User: The target is the PTS lactose/cellobiose transporter subunit IIA. The site is a helical surface where greasy side chains lie among polar and acidic ones, so a binder has to cover the former without stranding the latter.

Target sequence: MSFQIITEAGTAKSDAMEALYAAKDGNYDLAKEKMKSANETIGKASHAHFEVIQKEAQGEQLEFKVLFLHAEDQLLTTQTLILLVEELIAVHKKIDSK

Starting binder: SSERYTEAMQKVSLILILVRKVLRQTSSPTIRRMAPYAGIEAVEDLKAEVDPDNEETQEMLDIALEILEKML

The predicted pose of the binder on its target:
């Protein structure tokens, strides 16, 4: 499950960056589409993360604990990136509306 | 709806990550006890915002509270 979280976080980051580049080009429909994809993908990662934590609380030992810590870091940083990209898209929209 | 569940799950996942990071980074008994309580408060606030009739989401949030309580 750690590899799933890392992969989904990476996919969400890529989609968020594509959304930002679309907004910089004035393509706000594509930016919205890419942000929706990023949020859906990070939702899958969050679900996988919760399942791992729930299993650990039930007594299952995690294999490769360092990999899981890395997966948690990727999930946290990706959610931060998505929030910042949403704000940057809003800034580009405001500049274009002037 | 599943969208409300997913939004709540994202917030719970973040709360759990942050509490776990605090517990890993400090040996202070006071801070180590306070971090799960802060997490519990955050989940309780989230439960208050979620429709009480959204049973799937409320059950997930109750599981999150049980997990945080075990960290005490």
């Amino acid at each position: 499950m750690s590899f799933q979280i890392i992969t989904e976080a990476g996919t969400a980051k890529s989609d968020a960056m594509e959304a930002l580049y679309a907004a910089k080009d004035g393509n706000y429909d594509l930016a919205k589409e890419k942000m929706k994809s990023a949020n859906e993908t990070i939702g899958k990662a969050s679900h996988a993360h919760f399942e791992v934590i729930q299993k650990e609380a039930q007594g299952e030992q995690l294999e490769f604990k360092v990999l899981f810590l890395h997966a948690e870091d990727q999930l946290l940083t990706t959610q931060t990136l998505i929030l910042l990209v949403e704000e940057l898209i809003a800034v580009h929209k405001k500049i274009d509306s002037k | 709806s599943s969208e409300r569940y997913t939004e709540a799950m994202q917030k719970v996942s973040l709360i759990l990550i942050l509490v776990r990071k605090v517990l890993r980074q400090t040996s202070s008994p006071t801070i180590r006890r306070m971090a799960p309580y802060a997490g519990i408060e955050a989940v309780e606030d989230l439960k208050a915002e979620v429709d009480p009739d959204n049973e799937e989401t409320q059950e997930m949030l109750d599981i999150a509270l049980e997990i945080l309580e075990k960290m005490l």

How do the two meet?

Reply: Every structure and outcome here is computed rather than measured. Binder helices 1 and 3 flank the target's F50 and I53. Helix 1 also reaches from the target's N39, past S46 and H49, to the acidic E56, E72 and D73. Each design makes one or more replacements in the template, meaning the best binder so far.

User: Is the L46I variant predicted to be the better binder?

Reply: No, predicted comparable. This binder position is in helix 2, and neither isomer keeps contact with the target. The starting binder remains the template.

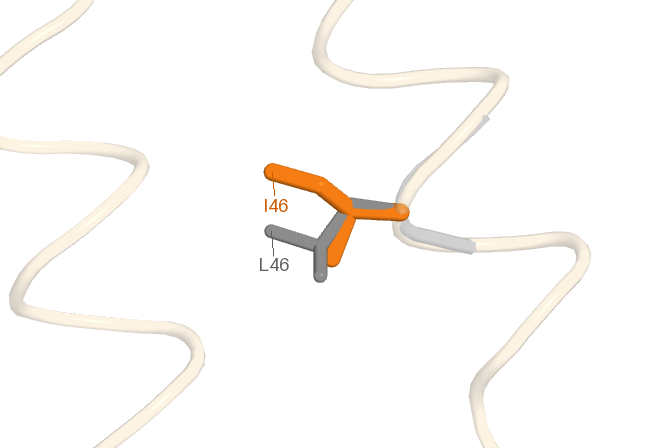
L46I, with no target residue near enough to draw; close-ups show the old side chain in gray, the new in orange and target residues in blue. Each close-up shows one of several predicted models, with close polar atoms joined by dashes; some don't hold up in repeat predictions, and the text doesn't count them.

User: State whether A64D is favourable or unfavourable for predicted binding.

Reply: Strongly unfavourable. A64, in binder helix 3, only grazes the target's F50. Aspartate presses against that ring, while the binder's V12 loses F50 and L16 loses both F50 and I53. A charge that is costly to strip of water probably disrupts this hydrophobic cluster.

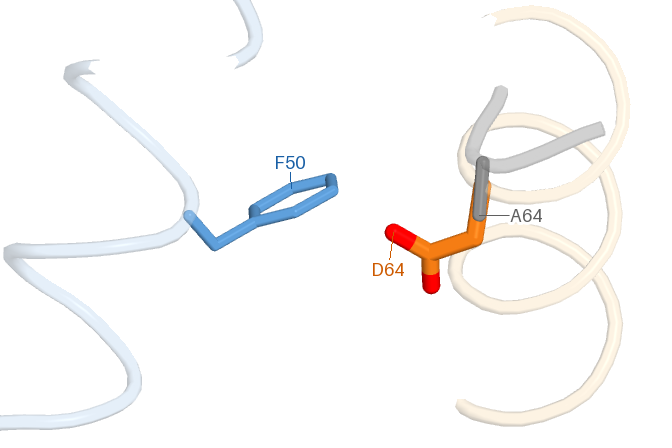
A64D beside target F50.

User: Is I67K expected to bind better, worse or the same as the template?

Reply: Far worse. I67, in helix 3, rests against the target's F50, I53 and Q54. With lysine, no reliable bound arrangement emerges, so its contacts are unknown. The likely cause is putting a charged group where a nonpolar one covers a greasy surface.

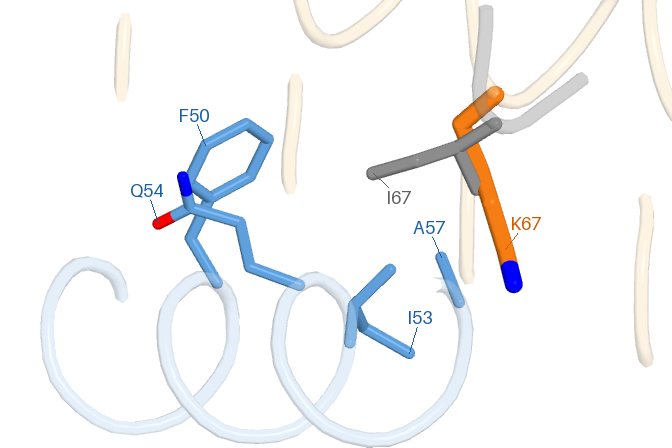
I67K with target F50, I53, Q54 and A57.

User: Claim: S13N is a better predicted binder than the template. Agree or disagree?

Reply: Disagree; it is predicted to bind worse. S13, in helix 1, touches the target's S46 and hydrogen bonds to H49. Asparagine keeps these, adds hydrogen bonds to S46 and its backbone, and the binder's K70 gains packing on target A57. But the binder's M9 loses H47, and Q10 loses G43 and its hydrogen bond to the N39 backbone. The larger side chain may nudge that end of the helix away, so local gains can cost contacts nearby.

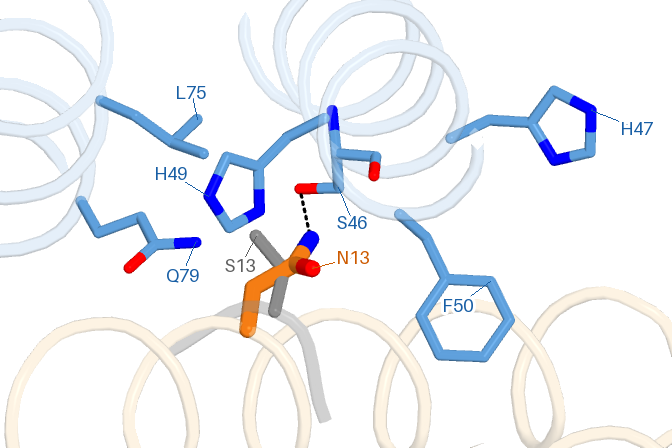
S13N with target S46, H47, H49, F50, L75 and Q79.

User: Does Y5G+M60L come out as the better binder in the prediction?

Reply: No, predicted worse. Y5, in helix 1, brushes the target's H47, and glycine gives that up. In helix 3, leucine meets F50 as M60 does. Farther off, the binder's R24 loses its salt bridge to target E72. Glycine may loosen the helix, but the two replacements cannot be judged separately.

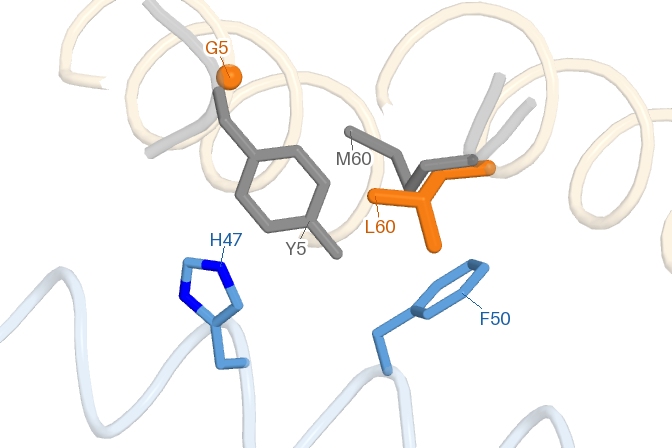
Y5G+M60L with target H47 and F50.

User: Is Q10R+V12K favourable or unfavourable in the model?

Reply: Very unfavourable. In helix 1, Q10 hydrogen bonds to the target's N39 backbone and lies against G43, while V12 touches F50. The variant has no dependable docked structure. Lysine beside F50 is a plausible problem, though arginine could also crowd its site.

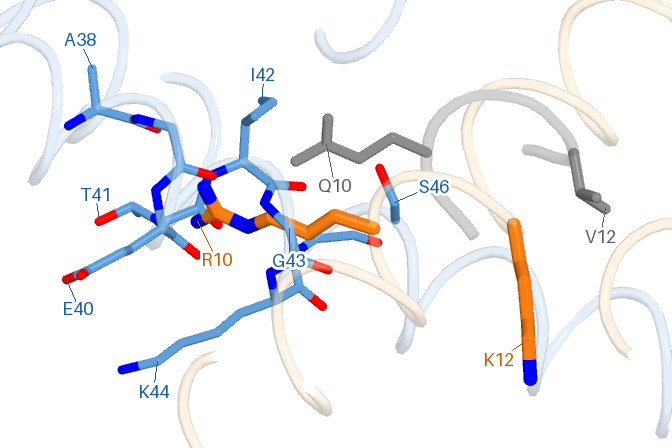
Q10R+V12K laid onto the template's pose, with target residues A38 through S46.

User: For predicted binding, is Q10D+I67H better, worse or the same?

Reply: Far worse. Again the model cannot place the binder with confidence. Aspartate is shorter than Q10 and cannot donate a side-chain hydrogen bond to the target's N39 backbone, and histidine puts a polar ring where I67 covers F50 and I53. Either or both could be responsible.

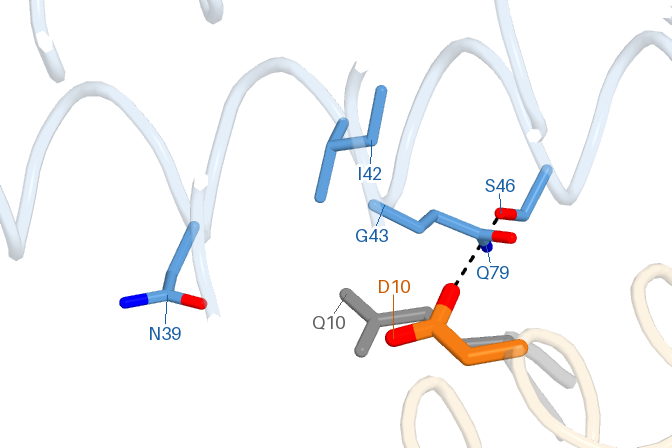
Q10D, from Q10D+I67H, with target N39, I42, G43, S46 and Q79.

User: Claim: L65I improves predicted binding. Agree or disagree?

Reply: Agree, it is predicted to bind better, and it becomes the template. Neither residue at this helix 3 position holds a target contact, although the binder's R20 now packs against E72 as well as pairing with its charge. A shift in the binder's own packing is possible, but the contacts offer no clear explanation.

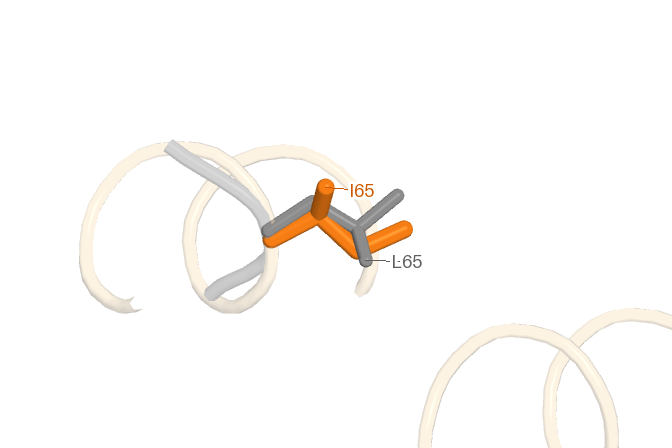
L65I, with no target residue in range.

User: Is M9I predicted to beat this template?

Reply: Yes, predicted better, so it joins L65I in the template. Isoleucine in helix 1 meets the same target residues as methionine: S46, H47 and F50. The binder's Y5 gains a hydrogen bond to H47, while R20 gives up its extra packing on E72. The shorter, stiffer side chain may help Y5 settle against H47.

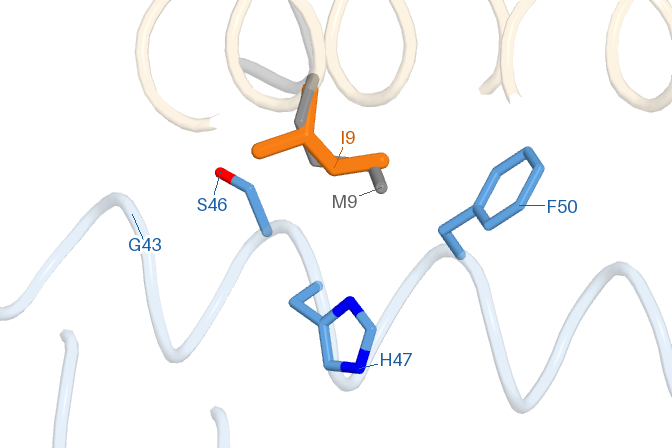
M9I with target G43, S46, H47 and F50.

User: State whether R4E+Y37R is computed to be favourable or unfavourable.

Reply: Favourable, and both replacements are carried forward. Position 4 in helix 1 and position 37 in helix 2 have no lasting target contact before or after. Contacts do not explain the gain, and neither replacement can be credited alone.

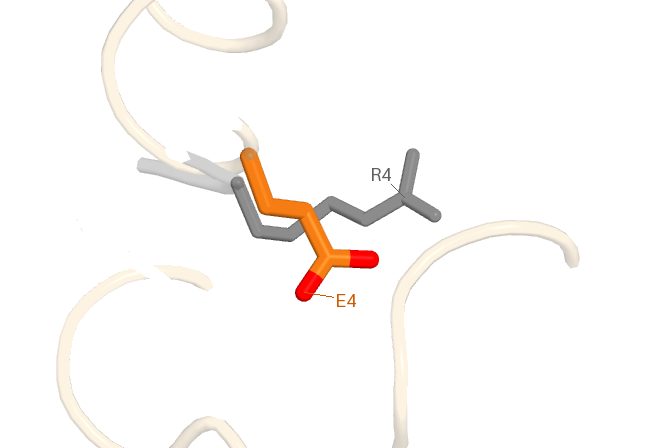
R4E, from R4E+Y37R, with no target residue close enough to show.

User: Should E59N bind better, worse or the same, going by the prediction?

Reply: The same, roughly, so the template stands. Both side chains stay clear of the target at this helix 3 position, and removing the charge seems to matter little.

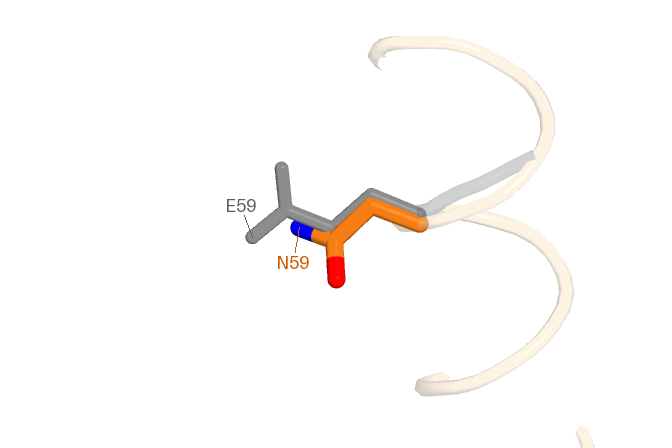
E59N, with no target residue nearby.

User: Claim: E7N is expected to bind better than the template. Agree or disagree?

Reply: Disagree; it is expected to be about equal. Although position 7 belongs to helix 1, which carries much of the interface, neither glutamate nor asparagine engages the target there.

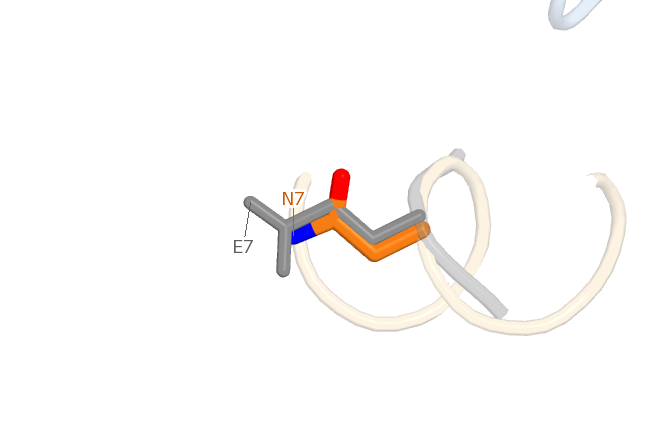
E7N, with no target residue within drawing range.

User: Is the S28D variant the better predicted binder?

Reply: No, predicted comparable. Serine and aspartate both sit in a binder loop without a stable target contact, where an added charge is apparently tolerated.

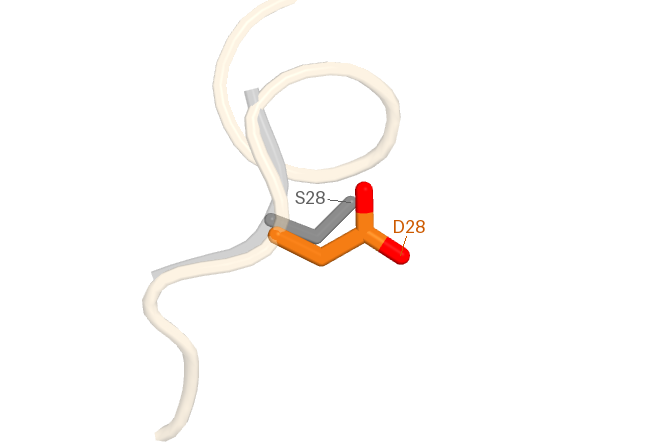
S28D, without neighbouring target residues to show.

User: Is I63T favourable or unfavourable for modelled binding?

Reply: Neither; it looks neutral and is not kept. I63, in helix 3, lies against the target's F50 and Q54, and threonine retains both contacts. It shares isoleucine's branched shape and still has a methyl group, which may suffice where the greasy patch meets a polar residue.

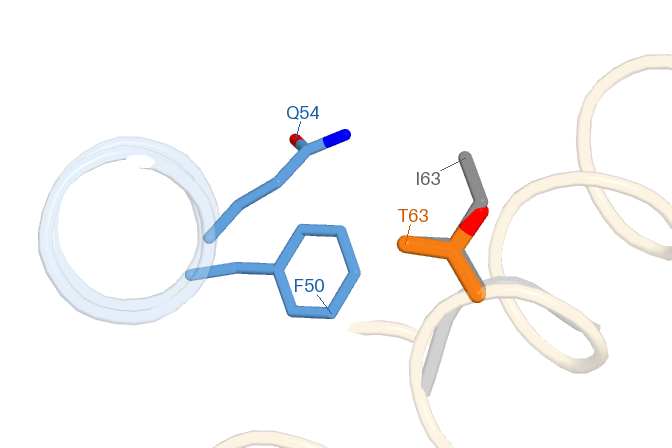
I63T with target F50 and Q54.

User: Is T30G predicted better, worse or the same against the template?

Reply: About the same. Neither residue at this helix 2 position holds on to the target, and any flexibility that glycine adds carries no evident cost.

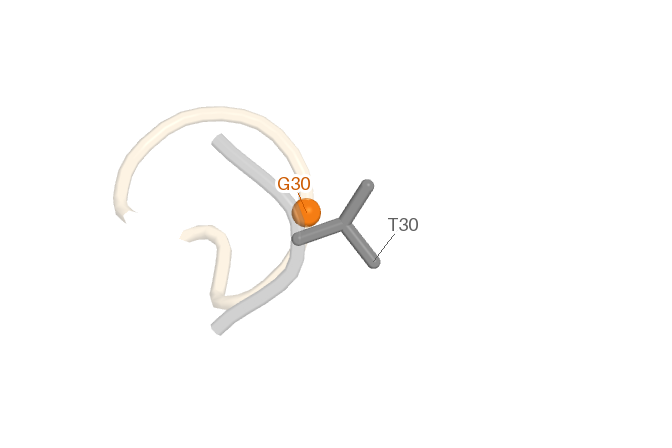
T30G, with no target residue in range.

User: Claim: I17F+R20V raises predicted affinity. Agree or disagree?

Reply: Disagree; it is predicted to bind far worse. In the template's helix 1, I17 nestles against the target's H49, E72 and L75, while R20 touches I53 and forms salt bridges with E56 and E72. Phenylalanine meets E72 and L76 instead, and valine has no steady partner. The binder's I9 gains G43, but K21 loses its salt bridge to D73, R24 loses L69 and I67 loses I53. Losing three salt bridges is probably costly, though the bulky ring may share the blame.

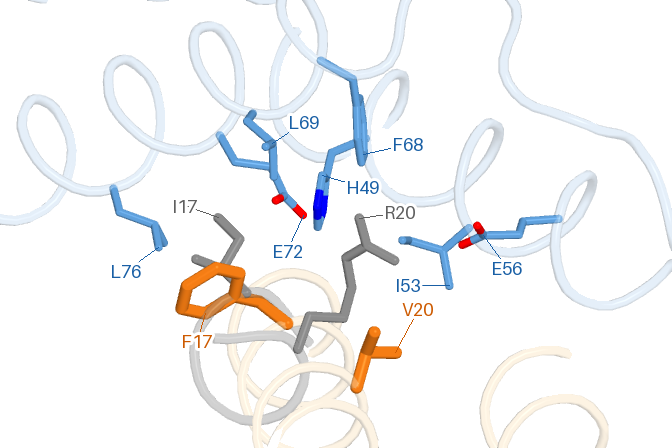
I17F+R20V with target H49, I53, E56, F68, L69, E72 and L76.

User: Does the model make Q10D+I17L the better binder?

Reply: No, predicted far worse. In this template, Q10 hydrogen bonds to the target's N39 backbone and touches I42; aspartate trades both for a hydrogen bond to S46. Leucine at 17 keeps E72 and L75 but exchanges H49 for L76, and the binder's R20 picks up F68. Both designs with Q10D lose heavily, as do both that replace I17 and lose its H49 contact, so neither replacement can be singled out.

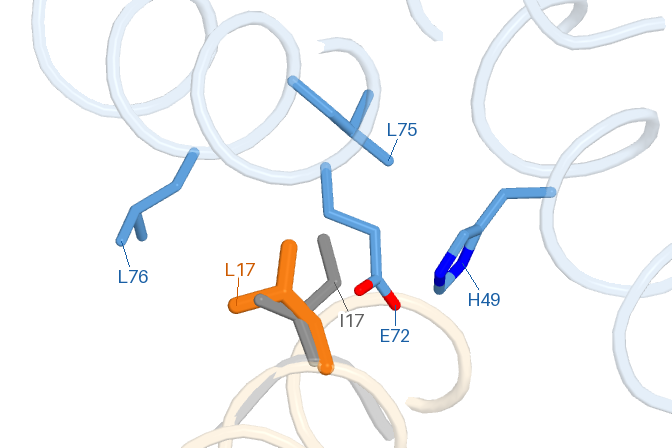
I17L, from Q10D+I17L, with target H49, E72, L75 and L76.

User: State whether S28D+I63T is favourable or unfavourable for predicted binding.

Reply: Neither; the pair looks neutral, as each does alone. The loop aspartate stays off the target, and threonine preserves isoleucine's contacts with F50 and Q54. The template is unchanged.

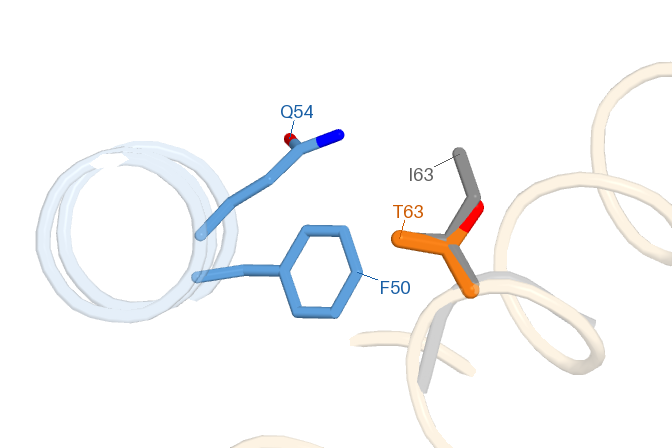
I63T, from S28D+I63T, with target F50 and Q54.

User: Is E55H expected to bind better, worse or the same?

Reply: Much the same, and it is not adopted. Neither glutamate nor histidine at this helix 3 position makes a persistent target contact.

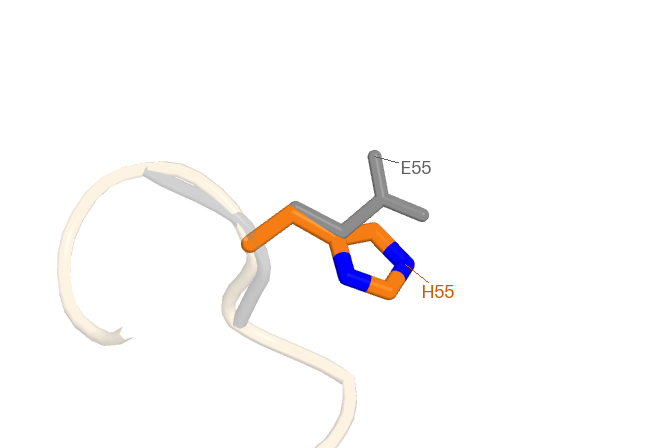
E55H, with no target residue near enough to draw.

User: Which design is best overall?

Reply: The one carrying R4E+M9I+Y37R+L65I. It has a confidently modelled interface and is predicted to bind far better than the start, although M9I is its only replacement in steady contact with the target.

Its sequence: SSEEYTEAIQKVSLILILVRKVLRQTSSPTIRRMAPRAGIEAVEDLKAEVDPDNEETQEMLDIAIEILEKML

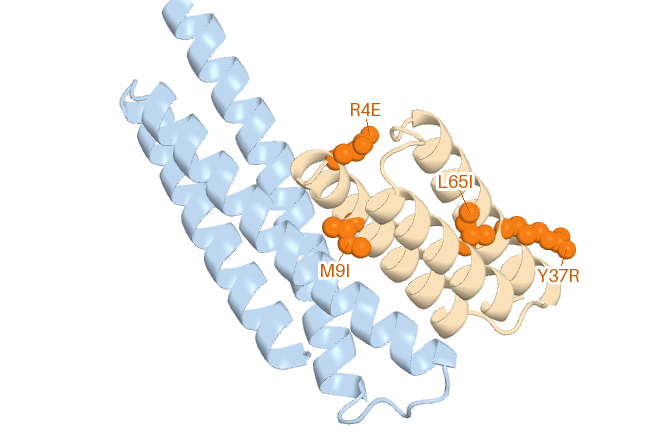
The whole final complex, with the target pale blue, the binder pale orange and side chains that differ from the start as orange spheres.

User: What does this target want from a binder?

Reply: The predictions favor a nonpolar cover over the target's F50 and I53, supplied by the binder's I9, V12, L16, M60, I63 and I67. Isoleucine outdoes methionine at 9, and 63 tolerates threonine. Avoid charge in this cluster: aspartate at 64 and lysine at 67 each cause a large predicted loss.

Along helix 1, they favor a small hydrogen-bonding residue at 13 facing the target's H49, with serine preferred to asparagine. The best design also has Y5 bonding to H47, Q10 reaching the N39 backbone, I17 against H49 and L75, and the long, positive R20, K21 and R24 pairing with E56, E72 and D73. Keeping these looks prudent, though replacements at 5, 10, 17 and 20 appear only in pairs, and 21 and 24 are never varied.

Away from the interface, most replacements are predicted neutral, but I65 and the pairing of E4 with R37 are favored for reasons the contacts leave open.